Tuning a nanobody against a Methanospirillum PIN domain-containing protein

Target, a PIN domain-containing protein from Methanospirillum: MYYIDANVFIYAAIDNSDKGRWSRDVLQRVENNNIKAITSYLTWDEFTYALLKRINRAVAEEYSSFLFELHDLSFIPVDEKIIKSAGYFFSHYKLKPRDAIHIATAMSFDVKYMISEDSDFESIPLIKRMWMNDTWF

Starting nanobody binder, numbered sequentially along its chain: QVKLQESGGGLVQPGESLTLSCAVSVRLFLFSNVGWYRQAPGKQREMVASIDRIRNTDYLDSVKGRFTVSRDNTKNTVKLQMNSLKPEDTAIYYCNADYEGYYDSEDYWGQGTQVTVSS

Co-folded model of the target and the binder:
Amino acid sequence: MYYIDANVFIYAAIDNSDKGRWSRDVLQRVENNNIKAITSYLTWDEFTYALLKRINRAVAEEYSSFLFELHDLSFIPVDEKIIKSAGYFFSHYKLKPRDAIHIATAMSFDVKYMISEDSDFESIPLIKRMWMNDTWF
Amino acid sequence: QVKLQESGGGLVQPGESLTLSCAVSVRLFLFSNVGWYRQAPGKQREMVASIDRIRNTDYLDSVKGRFTVSRDNTKNTVKLQMNSLKPEDTAIYYCNADYEGYYDSEDYWGQGTQVTVSS
Repeated sequence: MYYIDANVFIYAAIDNSDKGRWSRDVLQRVENNNIKAITSYLTWDEFTYALLKRINRAVAEEYSSFLFELHDLSFIPVDEKIIKSAGYFFSHYKLKPRDAIHIATAMSFDVKYMISEDSDFESIPLIKRMWMNDTWF
Repeated sequence: QVKLQESGGGLVQPGESLTLSCAVSVRLFLFSNVGWYRQAPGKQREMVASIDRIRNTDYLDSVKGRFTVSRDNTKNTVKLQMNSLKPEDTAIYYCNADYEGYYDSEDYWGQGTQVTVSS
């Protein structure tokens, strides 16, 4: 099982470089049941805001509901237990608050692999960041 | 398995209109670039219109102003509105979806739909 960070969805939707191409491969693997993945409901906020600011409202509205249609992708609520865990990661590993929520969510489901461009996750014990590689566990 | 199915072709008189539709079987291909191509007998296949994943469009010069491409992502379809049709628009029209994966570089084609404009 994998945790997918918000930047993967953003790149899949809007990026024309190798980052976008690779991110679309990730989502294709989820859709084809090749991998199972989780993410946070915070991902909807980050994805929708990125599309709104970088493209326009029409595209943001169109794509934001699509996130919930992806097969074998589970969205995890941000509850009090996750926020308390995020507080620990925020302080101990100097993460941005949103990154701390993503890592706390992954840890609450014992997910060992995080798919993310953000190298800040590389310092987290028990989590392996995956970005633009062809090795799948 | 990604499948594309064109519809809406037919026989029309010059000046008339047709709407072509392309249904895409996989929802994830919302993130694809989609193009309409045509091939007349004895000619090379040519791009007629395209719409990318963020709704930027491009058109062959000879159809610009007459043809309009659009996406209906709720129906997972791409449409080509063809107005003011001319005999030179006679061709088989194909839908193409390019997902632009890193490891999957192949695009997908429909079977085509015939458009015939009487001379």

All structures and effects here are computed predictions, with no experimental confirmation.

What happens when binder Arg53, in CDR2, is swapped to Tyr?

Prediction: The effect is strongly negative. Arg53 hydrogen-bonds to target Asn16 and rests against target Ala13 and Arg24, despite the latter's like charge. With Tyr, the binder cannot be placed reliably, perhaps because a rigid ring cannot follow the path of a long, flexible side chain.

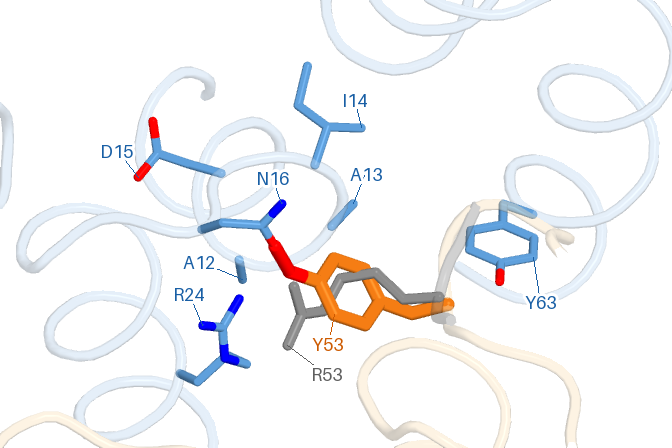
Binder Arg53 (gray) to Tyr (orange), with target residues including Ala13, Asn16 and Arg24 in blue. Only one of the repeated predictions is pictured each time, with dashes for its possible hydrogen bonds; some don't hold up in repeat predictions, and the text doesn't count them.

How does swapping binder Arg27 to Trp, in CDR1, affect the design?

Prediction: The candidate ranks about level, so the starting design remains the running best. A salt bridge to target Glu69 gives way to ring contacts with target Gln28 and Glu31, both of which binder Leu28 loses. Gains and losses seem to cancel.

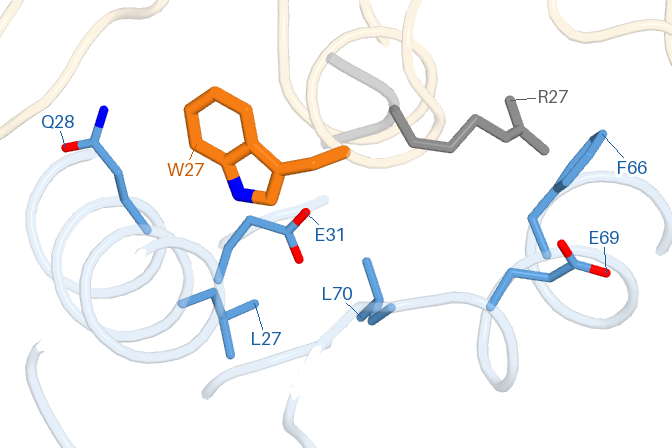
Arg27 to Trp, with target Gln28, Glu31 and Glu69.

What about binder Arg27 to Asn?

Prediction: This candidate ranks far lower and has no dependable binding geometry. Asn may be too short to replace either the salt bridge of Arg or the broad surface of Trp.

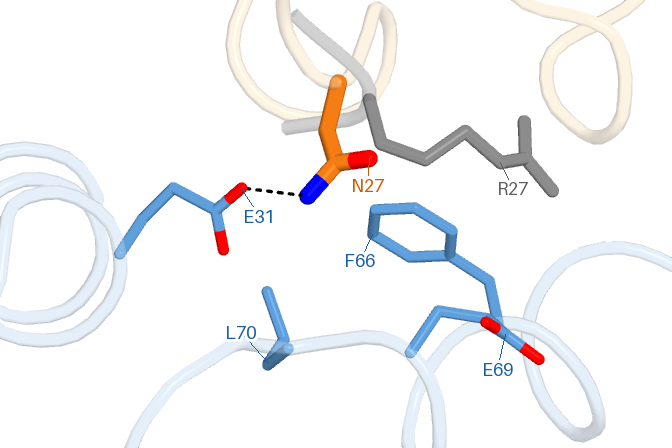
Arg27 to Asn, with target Glu31 and Glu69.

What follows from swapping Glu100 to Arg, Gly101 to Glu and Tyr102 to Gly in the binder's CDR3?

Prediction: The effect is roughly neutral, and the swaps are not kept. Binder position 100 loses its salt bridge to target Arg24, and position 102 leaves target Asp18, Arg21 and Trp22. All three new residues merely graze the target, so the contacts do not explain why the rank holds.

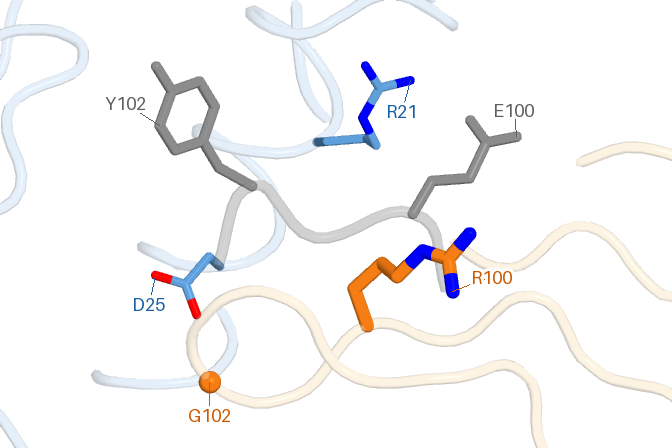
Glu100 to Arg and Tyr102 to Gly, with target Arg21 and Asp25 and the old binder overlaid on the new pose.

How does the binder fare with Phe31 to Val, in CDR1?

Prediction: It ranks lower. Phe31 lies in a hydrophobic patch formed by target Ala12, Ala13, Leu27, Tyr63 and Phe66. Val makes no lasting contact, probably because it is too short to reach.

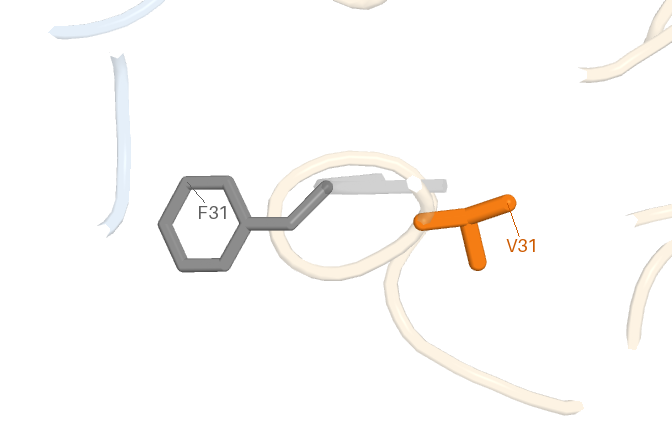
Phe31 to Val, with the old binder overlaid on the new pose.

What does binder Phe29 to Tyr do in the same loop?

Prediction: The effect is positive, and this candidate becomes the running best. Phe29 has no stable contact, whereas Tyr lies against target Arg24, Leu27, Phe66 and Leu70 and hydrogen-bonds to target Glu31. The added hydroxyl may anchor the ring at the polar rim of the patch. Neighboring contacts rearrange, with binder Leu28 leaving target Gln28 and Glu31.

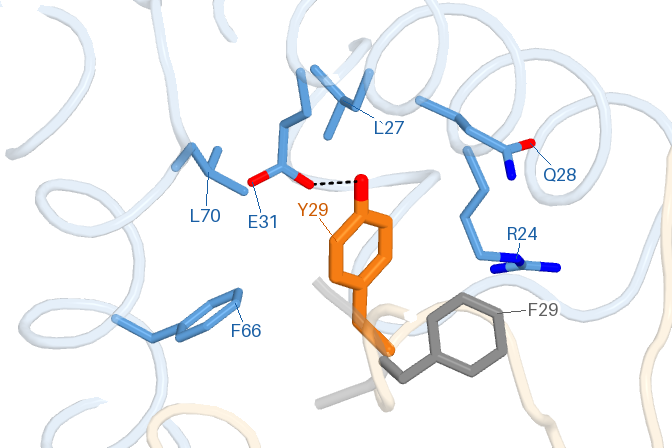
Phe29 to Tyr, with target Leu27, Glu31, Phe66 and Leu70.

Where does binder Asp104 to Asn, in CDR3, place the candidate?

Prediction: It ranks far lower than the running best. Neither side chain holds a target contact, so any cause is probably indirect. Elsewhere, hydrogen bonds disappear between binder Tyr103 and target Asp134, and between binder Thr74 and target Glu69.

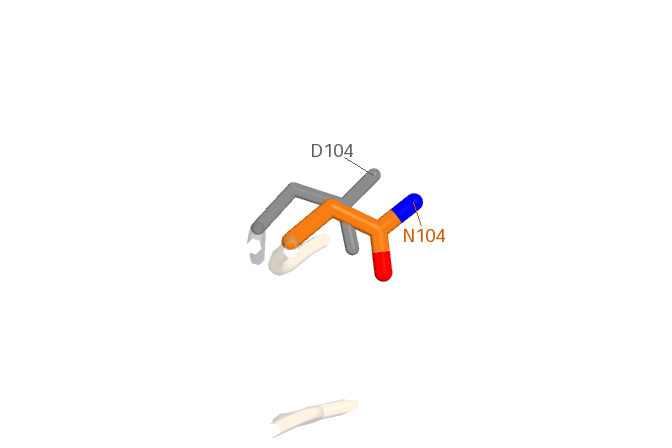
The binder's Asp104 to Asn swap.

What is the effect of binder Gly101 to Tyr, also in CDR3?

Prediction: It is strongly negative. Both residues only brush target Arg21, so the ring adds little, while binder Tyr103 loses its hold on target Asp134. This loop arrangement may depend on the small size or flexibility of Gly.

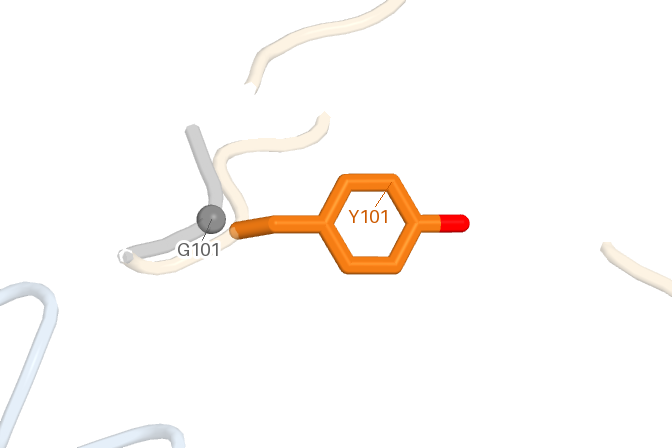
The binder's Gly101 to Tyr swap.

How does binder Tyr102 to Met, one position along, compare?

Prediction: Met ranks lower. It still meets target Arg21 and Trp22 but misses Asp18, and binder Tyr103 again parts from target Asp134. A slim chain seems to cover this surface less well than a flat ring.

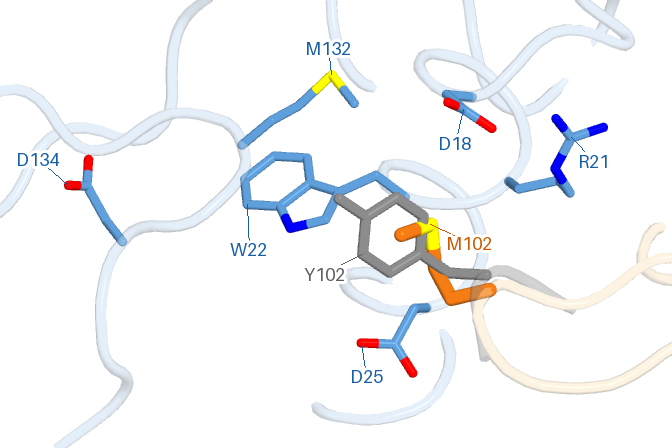
Tyr102 to Met, with target Asp18, Arg21 and Trp22.

What comes of binder Ile54 to Tyr, in CDR2?

Prediction: A large negative effect results. Ile54 nestles against target Ile14 and Ile55, an aliphatic match. With Tyr no trustworthy complex emerges, which suggests that the site suits a smaller, nonpolar side chain.

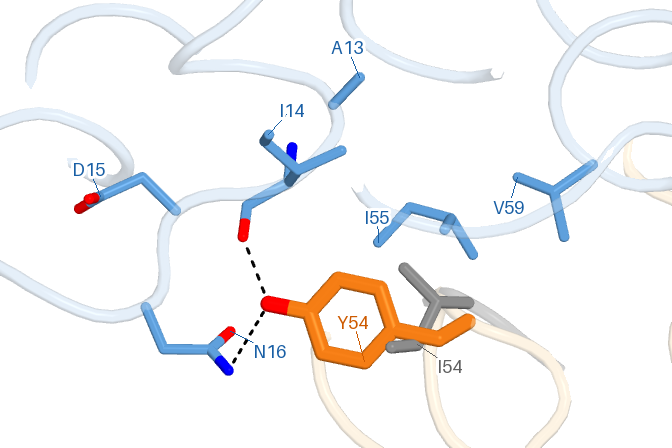
Ile54 to Tyr, with target Ile14, Ile55 and Val59.

What if the binder combines Phe31 to Leu and Ser32 to Leu in CDR1 with Asp104 to Asn in CDR3?

Prediction: The candidate ranks higher, and all three swaps join Tyr29 in the running best. Binder Phe31 has no lasting contact in the preceding design, but Leu31 reaches target Arg24 and Phe66 as the pose shifts. Binder Leu28 regains target Gln28 and Glu31, and the Leu30 backbone bonds to target Tyr63 again.

Binder Leu32 makes no stable contact, and Asn104 only skims target Asp25. No single swap can take the credit, but Asn104, costly alone, is tolerated in this company.

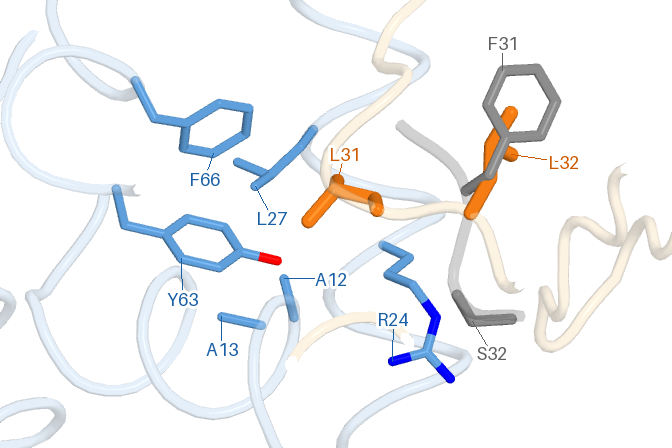
Phe31 to Leu and Ser32 to Leu, with target Arg24, Leu27 and Phe66 and the old binder overlaid on the new pose.

How does this design respond to binder Tyr102 to Thr?

Prediction: The effect is negative. Tyr102 spreads across target Asp18, Arg21, Trp22 and Met132. Thr hydrogen-bonds to the backbone of target Trp22, but that apparently does not repay the lost surface. Binder Tyr99 also loses its bonds to target Asp25.

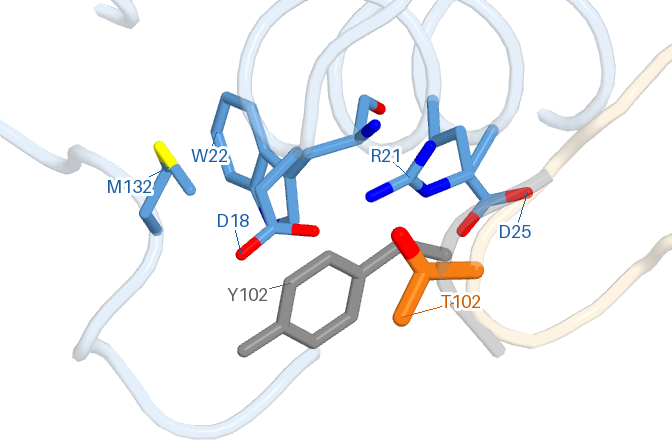
Tyr102 to Thr, with target Asp18, Arg21, Trp22 and Met132.

What happens with binder Tyr99 to Phe, in CDR3?

Prediction: Phe ranks higher and enters the running best. The ring stays against target Arg24 and Gln28, although the hydrogen bonds to target Arg24 and Asp25 go. Binder Leu31 gains target Leu27, and binder Tyr103 gains target Phe137. Removing the hydroxyl may let the loops settle into closer hydrophobic contact.

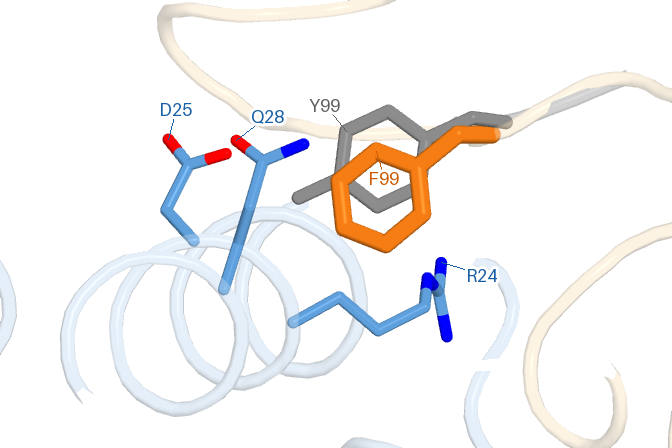
Tyr99 to Phe, with target Arg24, Asp25 and Gln28.

How do the binder swaps Arg53 to Ile and Arg55 to Leu in CDR2 fare alongside Tyr102 to Arg in CDR3?

Prediction: Together they rank far lower. Ile53 lacks the hydrogen bonds of Arg to target Ala13, Asp15 and Asn16, and Leu55 drops a salt bridge to target Glu62. Arg102 gains salt bridges with target Asp18 and Asp134, while binder Glu100 loses its own with target Arg24. This candidate alone cannot show which swap is responsible.

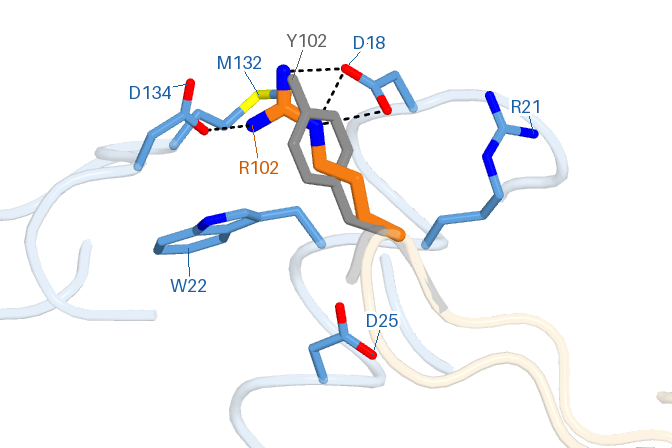
Tyr102 to Arg, with target Asp18, Trp22 and Asp134.

What does binder Arg55 to Leu do alone?

Prediction: The rank is essentially unchanged, and Arg55 stays. Leu exchanges the salt bridge with target Glu62 for a hydrophobic contact with target Val59, apparently an even trade.

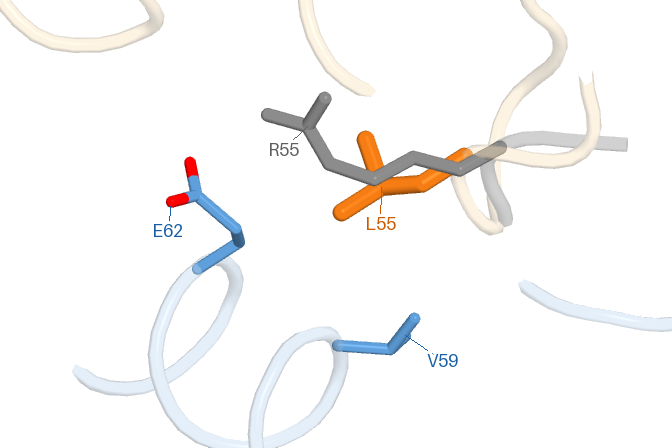
Arg55 to Leu, with target Val59 and Glu62.

Where does binder Gly101 to Ser, in CDR3, rank?

Prediction: It falls below the running best. Ser sits against target Asp25, which Gly hardly reaches, but binder Leu31 loses target Ala12 and Leu27, and binder Tyr103 loses target Phe137. Even a small side chain here may alter how the loops sit.

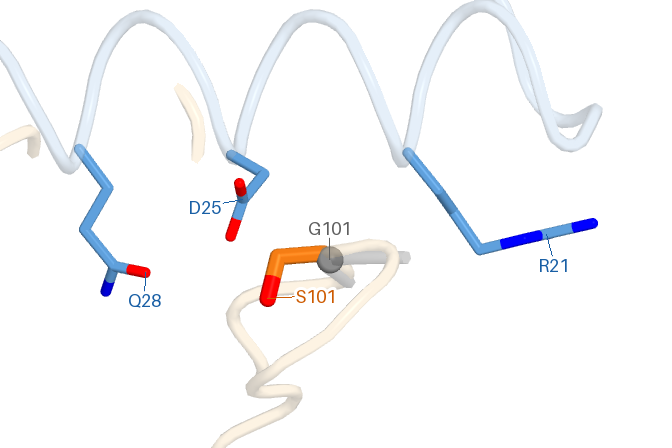
Gly101 to Ser, with target Arg21, Asp25 and Gln28.

What results from Phe99 to Tyr, Glu100 to Asp and Tyr102 to Ser in the binder's CDR3?

Prediction: The combined effect is strongly negative. Asp100 preserves the salt bridge to target Arg24, but Ser102 gives up target Asp18, Trp22 and Met132, and Tyr99 reverses a favorable swap. Those two changes are plausible causes, though neither is isolated here.

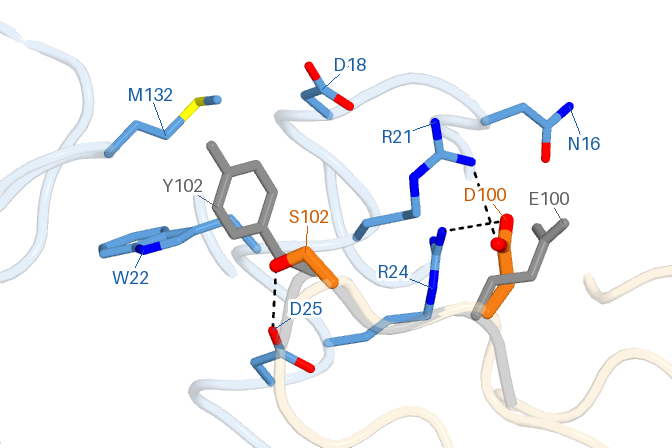
Glu100 to Asp and Tyr102 to Ser, with target Arg21, Trp22 and Arg24.

What does binder Arg53 to Ile do alone?

Prediction: The candidate ranks far lower. Ile still touches target Ala13, but cannot hydrogen-bond to target Asn16 or the backbone of Ala13 and Asp15. Losing this polar network probably explains the drop, and could account for the earlier combination containing Ile53.

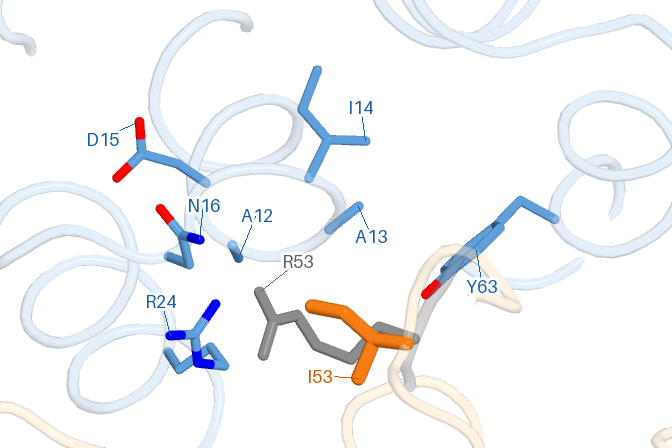
Arg53 to Ile, with target Ala13, Asp15 and Asn16.

The overall best design carries Phe29 to Tyr, Phe31 to Leu, Ser32 to Leu, Tyr99 to Phe and Asp104 to Asn. It ranks far higher than the start, and its interface is predicted with confidence.

Final nanobody: QVKLQESGGGLVQPGESLTLSCAVSVRLYLLLNVGWYRQAPGKQREMVASIDRIRNTDYLDSVKGRFTVSRDNTKNTVKLQMNSLKPEDTAIYYCNADFEGYYNSEDYWGQGTQVTVSS

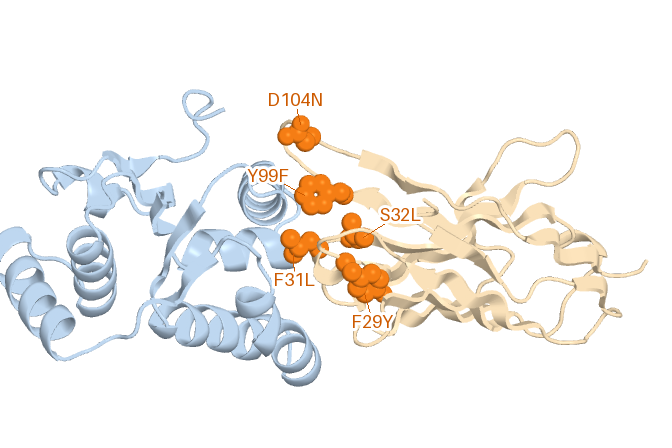
The final complex, with the target pale blue, the binder pale orange and the changed side chains as orange spheres.

Against this target, the predictions favor a hydrophobic CDR1, with binder Leu28, Leu30 and Leu31 gathered around target Phe66. Binder position 27 accepts a large side chain, Arg or Trp. Tyr is favored over Phe at position 29, although it is not among the final design's main contacts. In CDR2, they favor the long hydrogen-bond donor Arg53 and the aliphatic Ile54, while position 55 takes either Arg or Leu.

In CDR3, the favored arrangement has Phe99 and an acidic residue 100 beside target Arg24, Gly at 101, the Tyr102 ring against target Trp22, and Tyr103 reaching target Asp134 and Phe137. As single binder swaps, the predictions disfavor Asn at 27, Val at 31, Tyr or Ile at 53, Tyr at 54, Tyr or Ser at 101, and Met or Thr at 102. They support Asn104 only alongside Leu31 and Leu32.